Student: The target is a GNAT family acetyltransferase from Bacillaceae: MEVKSARLKLFPVTLDLAQTLMKNSLAFYYKFQLPWNKNWPHDGLRALLPMYAERLENNPEELGFGPWVIIDLEEEHVIGDIGFKGLPDEDGNIEVGYHIVASERNFGFASEAVDALCQWAFRQENVKGIEAQCDKGNIPSQKVLINNGFNHTGRSQDILVFKKDKTPKDHKQNTFHEGI

The starting binder is a nanobody, numbered sequentially along its chain: EVQLVESGGGLVQPGGSLRLSCAASGFSISSDGMSWVRQAPGKGLEWIGRISSGGSTEYNPSLKSLVTISRDNSKNTLYLQMNSLRAEDTATYYCARSRDTLRKDSLPYWWLDYWGQGTTVTVSS

This is the structural model for those sequences.
């Protein structure tokens, strides 16, 4: 399972990869032949990996609806991670989040990764909407969401809530079925 | 600027109790979820539990009977009450902001984005 954009390759954290990262993050870099980056995985991702691995082991269908690794296609190095906070709910909604390593920020990678992964998500069965949260002071993340077609739908004090619904663009990817 | 400062760590005897504090600034803890995480010496990070923006709590099942998370919104402070402490509870304890999930019927899965520097708890006789 892999998603590509102009500059990026995204692949989900599999059970094997989660176990590798939990054991020793250097083992990941050796196994995948990638240049070492001391800043990835960040502590937030590392703290969640045990729970994610357990859930994935019990529910293999969660693969793709958790964390994904972002790789630069040209330089073949880690850009960060992006992903979802679980399977679609009964309304078909999932929630997206991302983290770009500090040295890789401000090159449009977050926006490019969000676009690519959202397109993948809308091709999945039972995904009808993608939600996101963003601090009201985090202007760069707000711009990433707005530029990716997310709409501001709500607020909880210092947090803005955004949602992207399945669009006619996503339907147009099935145009060859309309050839009759 | 978001800042989280843990305090209340120290030496405690086995079977003892301790309450840790996490003072937050730069955001309101009532507008977001908060987690406690610990790291024992030479071990990986272990999620303890969280309190949602609405005040509901959830815990790591292995620690559920030993810990209680609470907060005081007027002081913008998160608390971790630990009871019946054991030598294996020796760790550095961190608070972290853990955004609420928007998902309804799934087990929580979230990203921890801002962390404190930690406070060390040593359980020893």
């Amino acid at each position: 399972m892999e998603v590509k954009s102009a500059r990026l390759k995204l692949f989900p954290v599999t059970l094997d990869l989660a176990q590798t990262l939990m054991k020793n993050s250097l083992a990941f870099y050796y196994k995948f032949q990638l240049p070492w980056n001391k800043n990835w995985p960040h502590d937030g991702l590392r703290a969640l990996l045990p729970m994610y691995a357990e859930r994935l082991e019990n529910n293999p269908e969660e693969l793709g609806f958790g964390p994904w690794v972002i790789i630069d296609l040209e330089e073949e190095h880690v850009i960060g991670d992006i992903g979802f906070k679980g399977l679609p709910d009964e309304d078909g909604n999932i929630e997206v989040g991302y983290h770009i390593v500090a040295s890789e920020r401000n090159f449009g990678f977050a926006s490019e990764a969000v676009d690519a992964l959202c397109q993948w998500a809308f091709r999945q069965e039972n995904v009808k909407g993608i939600e996101a949260q963003c601090d009201k002071g985090n202007i760069p993340s707000q711009k990433v969401l707005i530029n990716n077609g997310f709409n501001h739908t709500g607020r909880s004090q210092d947090i803005l809530v955004f949602k992207k619904d399945k669009t006619p663009k996503d339907h147009k990817q099935n145009t060859f079925h309309e050839g009759i | 600027e978001v800042q989280l400062v843990e305090s209340g760590g120290g030496l405690v005897q086995p079977g003892g109790s301790l309450r840790l504090s996490c003072a937050a600034s730069g955001f309101s803890i009532s507008s977001d979820g908060m987690s406690w995480v610990r790291q024992a010496p030479g071990k990986g990070l272990e999620w303890i539990g969280r309190i949602s923006s609405g005040g509901s709590t959830e815990y790591n099942p292995s620690l559920k009977s030993l810990v209680t998370i609470s907060r005081d919104n007027s002081k913008n402070t998160l608390y971790l009450q630990m009871n019946s402490l054991r030598a294996e509870d020796t760790a550095t304890y961190y608070c972290a902001r853990s955004r609420d999930t928007l998902r309804k019927d799934s087990l929580p899965y979230w990203w921890l984005d801002y962390w404190g520097q930690g406070t060390t708890v040593t359980v020893s006789s």

How does it sit?

Tutor: Mostly through CDR3, where L102 lies against target E95, E131 and V161, and R97 forms a salt bridge with target D135. Binder D32, in CDR1, and D113 bring like charges near that aspartate. Framework residues rest on the target's helical D43, A47 and M51. All structures and binding effects here are computed, not measured.

Student: Binder T101 only grazes target K85, E95 and Q133. Is T101S deleterious to binding?

Tutor: No, it is predicted to be advantageous, and becomes the template, our running best. S101 hydrogen-bonds to target E95, and binder Y109 to target D81. Dropping a methyl may let the loop settle.

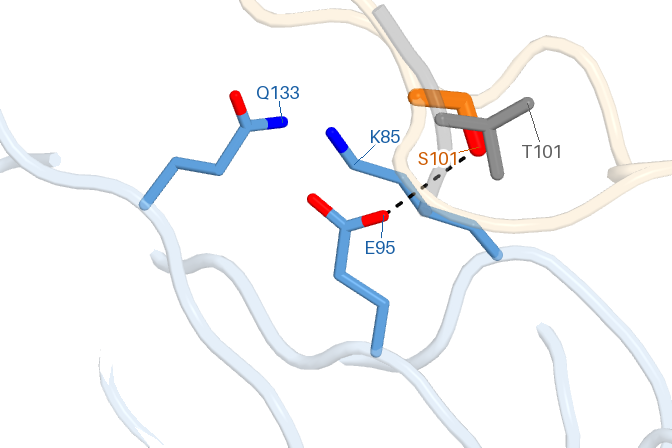
T101S beside target K85, E95 and Q133, with the old side chain gray, the new orange and target residues blue. Throughout, dashed lines are the polar contacts of just the one model drawn; some don't hold up in repeat predictions, and the text doesn't count them.

Student: L102 bonds through its backbone to target E95 and packs around it, while W111 lies against target H42, D81 and G97 through H99. If we make L102N/W111Q, do we lose affinity?

Tutor: Yes, predicted affinity falls sharply. The pose shifts, N102 just brushes target Q133, and Q111 bonds to the backbone of target Y98. Lost hydrophobic packing is a plausible cause, though this mutant cannot apportion blame.

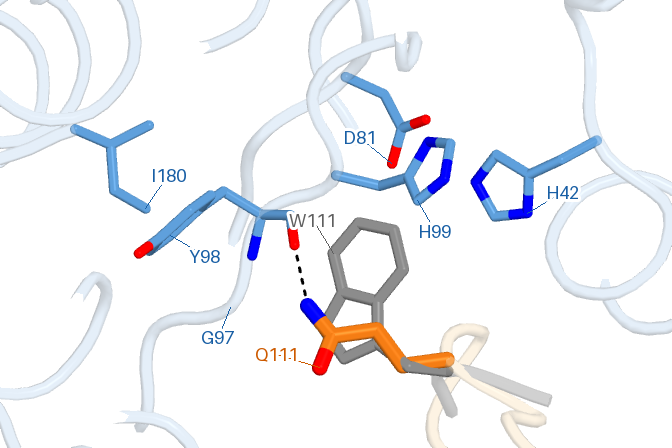
W111Q among target H42, D81, G97, Y98 and H99.

Student: Where does L102H, replacing only that leucine, stand relative to the template?

Tutor: Behind it, in the prediction. Histidine scarcely reaches target Q133, and the packing and backbone bond disappear. Leucine probably fits these target strands better than a polar side chain does.

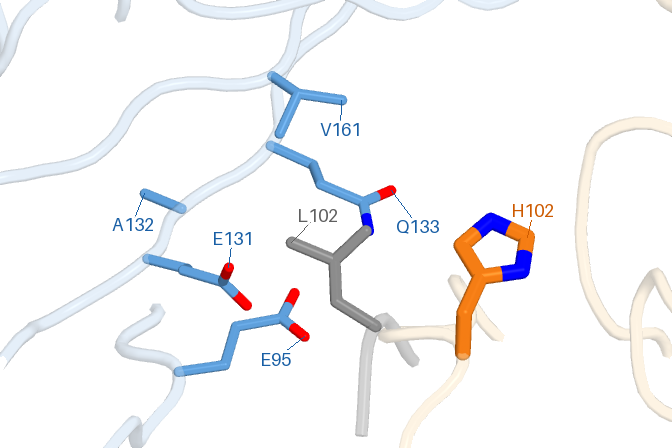
L102H near target E95, E131, Q133 and V161.

Student: R97 pairs with target D135, and S106 rests on target K85. True or false: R97Y/S106N weakens binding.

Tutor: False; modelled binding barely shifts, and the template stays. N106 keeps the lysine contact, while Y97 loses the salt bridge and skims target I159. New packing, including binder L107 on target L48, may compensate.

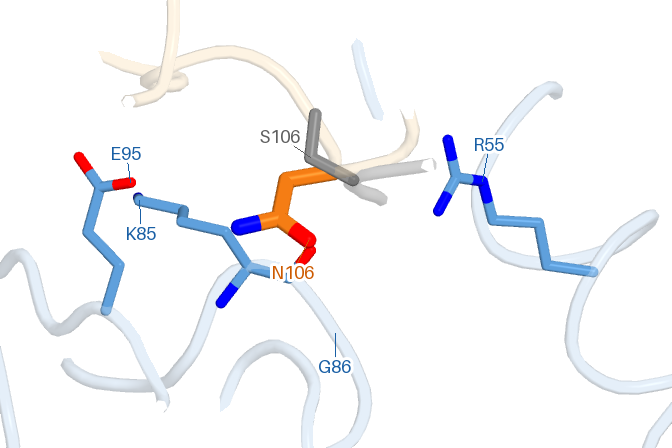
S106N near target R55, K85, G86 and E95.

Student: D32 sits near target D135, and P108 against target M51. What happens to affinity with D32Y/P108F?

Tutor: It is predicted to hold steady, so neither is kept. Y32 meets target I159, but F108 finds no lasting contact. Relief of repulsion may offset lost packing.

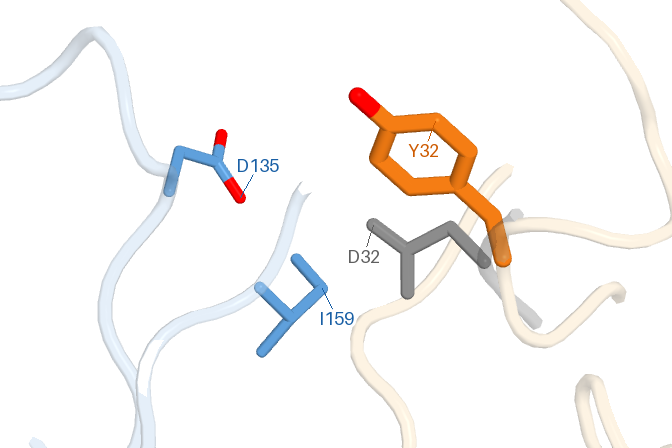
D32Y beside target D135 and I159.

Student: D32 still faces target D135, and W111 still covers the patch around target G97. Any binding benefit from D32R/W111Q?

Tutor: Yes, a large predicted benefit, making this the template. R32 takes over from binder R97 in bridging to target D135 and leans on I159, while Q111 hardly meets target K85. Binder S101 and L102 lose their bonds to target E95. Turning repulsion into attraction is the likely gain, though the mutations come together.

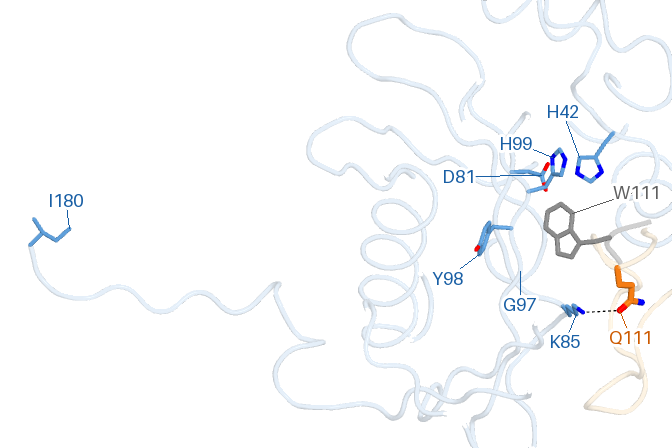
W111Q amid target H42, D81, K85, G97, Y98 and H99.

Student: In CDR1, S31 grazes target Q157. In CDR3, R103 forms salt bridges with target D89 and E131. Is S31I/R103Y deleterious?

Tutor: Yes, severely so in the model. The binder shifts: I31 lies against target S156, Q157 and I159, and Y103 meets target R105 and N138. Losing the charge pairs probably outweighs those contacts.

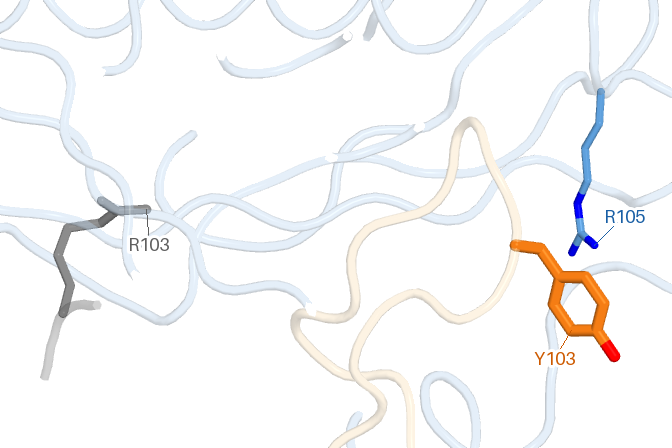
R103Y beside target R105, with the old binder laid onto the new pose.

Student: S31 only skims target Q157, and the backbone of CDR3's D105 bonds to target R55. Do we lose affinity with S31T/D105W?

Tutor: Yes, computed affinity falls. T31 settles against target Q157 and the backbone bond survives, so the contacts don't explain the drop.

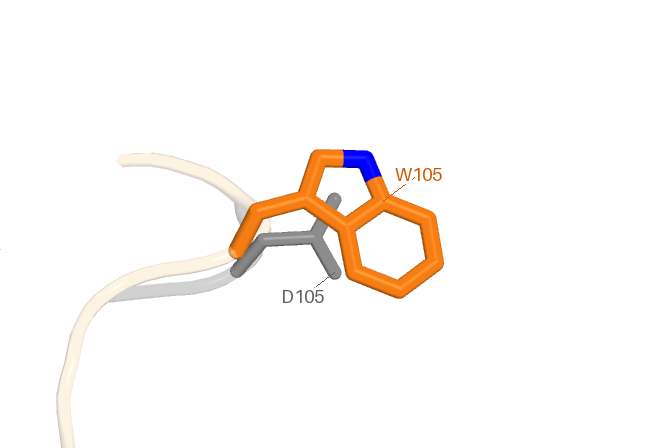
D105W, with no target residue close enough to draw.

Student: R103 pairs with target D89 and E131, while binder D113 sits near the like charge of target D135. Where does R103T/D113N stand against the template?

Tutor: Far behind, by prediction. The pose moves, T103 hydrogen-bonds to target R105, and N113 has no stable partner. Both mutants lacking R103 fare badly, suggesting that it anchors the loop, though neither isolates it.

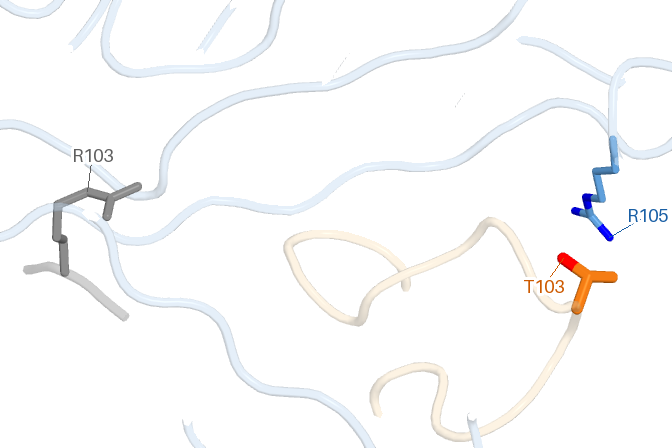
R103T beside target R105, with the old binder overlaid on the new pose.

Student: R32 bridges to target D135. Y109, in CDR3, bonds to target D81 and nestles among L45, L48, P67 and G83. True or false: R32N/Y109H weakens binding.

Tutor: True, it is expected to weaken. N32 loses touch, while H109 turns to target K85 and hydrogen-bonds to E95 and Q133. The missing salt bridge or tyrosine packing could be responsible.

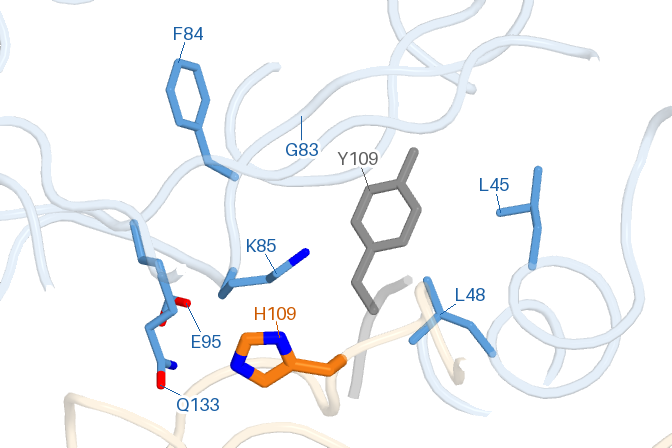
Y109H among target L45, L48, G83, K85, E95 and Q133.

Student: Q111 makes only glancing contact with target K85. What happens to affinity when Q111Y is introduced?

Tutor: Predicted affinity holds steady, and glutamine stays. Y111 reaches target H99, while binder W110 loses contact with target F84, perhaps an even trade.

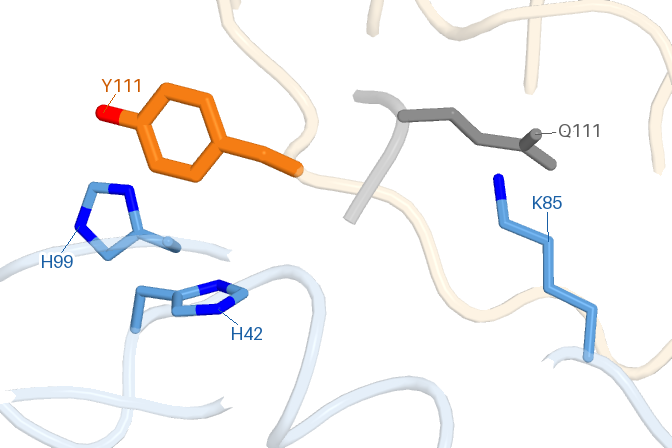
Q111Y near target H42, K85 and H99.

Student: R32 engages target D135 and I159, and D105's backbone holds target R55. Any benefit from R32Q/D105Y?

Tutor: None; it is a large predicted liability. Q32 has no steady partner, while Y105 keeps the backbone bond. The broken salt bridge probably contributes.

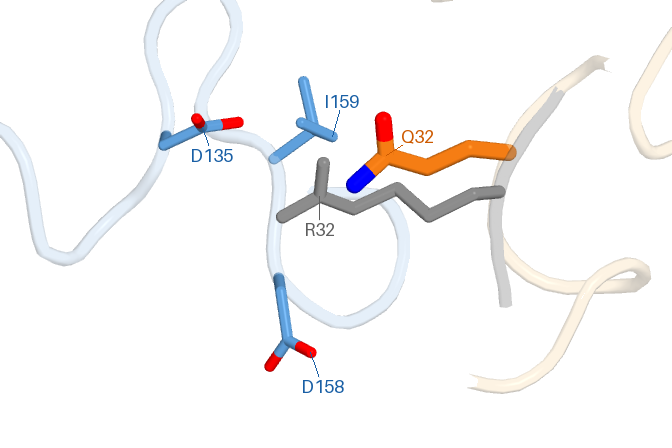
R32Q near target D135, D158 and I159.

Student: Is R32Q alone, replacing that same partner of target D135, deleterious?

Tutor: Yes, predicted binding weakens, though less than with the pair. The contacts with target D135 and I159 vanish, isolating arginine's value. The comparison suggests that D105Y adds a cost of its own.

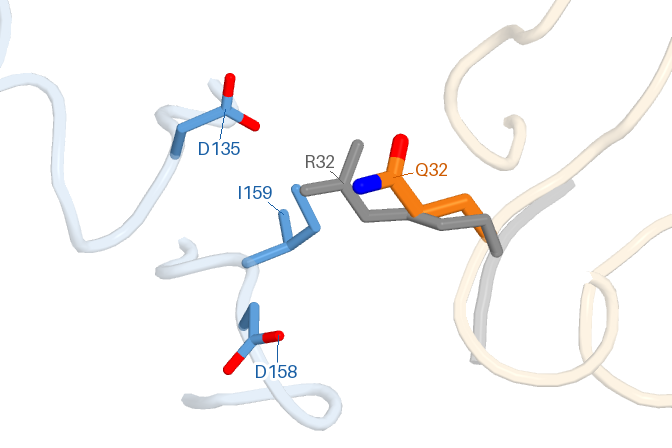
R32Q as a single mutation, with target D135, D158 and I159.

Student: D105 bonds to target R55. L107 lies against target L48, Y52, R55 and K85, pairing backbones with K85. Do we lose affinity with D105N/L107G?

Tutor: No, modelled affinity is kept, and so is the template. In a shifted pose, G107 retains the backbone bond and N105 brushes target K85 through L87. A new salt bridge from binder D100 to target K85 may help repay the lost packing.

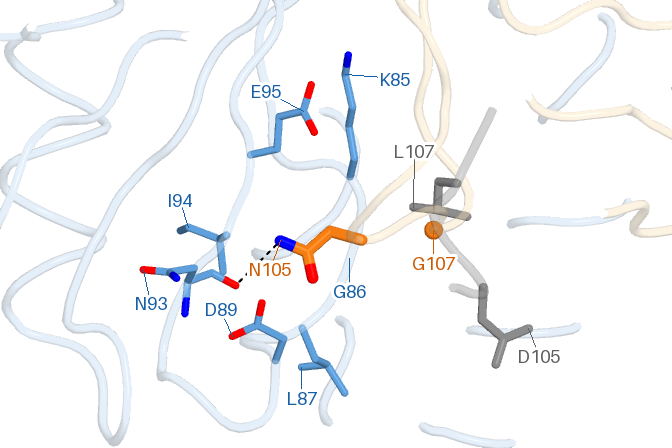
D105N/L107G near target K85, G86, L87 and D89.

Student: CDR3's R99 bridges to target D135, bonds to Q133's backbone and touches I159. Y109 still bonds to target D81 and packs nearby. Where does R99V/Y109P stand against the template?

Tutor: Ahead, as predicted, so it becomes the template. V99 lies against target Q133 and I159 without the polar bonds, and P109 makes no lasting contact. Binder S106, L107 and W110 gain contacts with target K85, G86 and G44, respectively. Proline may shape the loop favorably, but neither mutation can be credited alone.

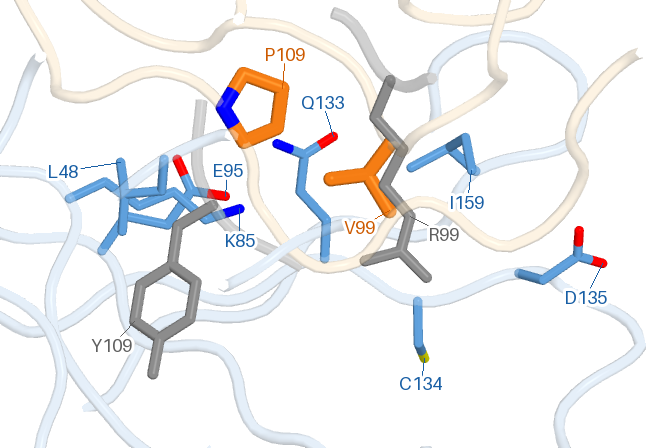
R99V/Y109P with target L48, K85, Q133, D135 and I159.

Student: Which design is best overall?

Tutor: D32R/R99V/T101S/Y109P/W111Q, with a confidently modelled interface and far better predicted binding than the start: EVQLVESGGGLVQPGGSLRLSCAASGFSISSRGMSWVRQAPGKGLEWIGRISSGGSTEYNPSLKSLVTISRDNSKNTLYLQMNSLRAEDTATYYCARSVDSLRKDSLPPWQLDYWGQGTTVTVSS

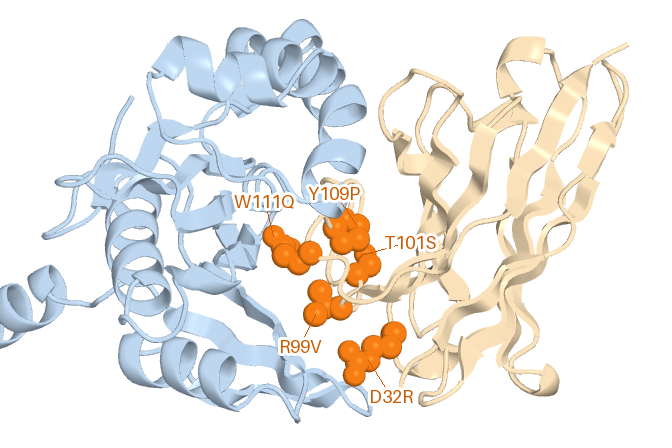
The final complex, target pale blue and binder pale orange, with side chains that differ from the start as orange spheres.

Student: What does this target want from a binder?

Tutor: The predictions favor positive charge facing its acidic patches: arginine at 32 for target D135 and, less directly shown, at 103 for target D89, E95 and E131. They favor leucine at 102 on the target's strands, serine over threonine at 101, and V99 together with P109. Binder L107, P108, W110 and the framework cover the target's helical surface, although L107 can go when paired with D105N, and 111 needs no aromatic ring.

They disfavor neutral amides in place of R32, polar replacements for L102, and probably both removing R103 and putting bulky aromatics at 105.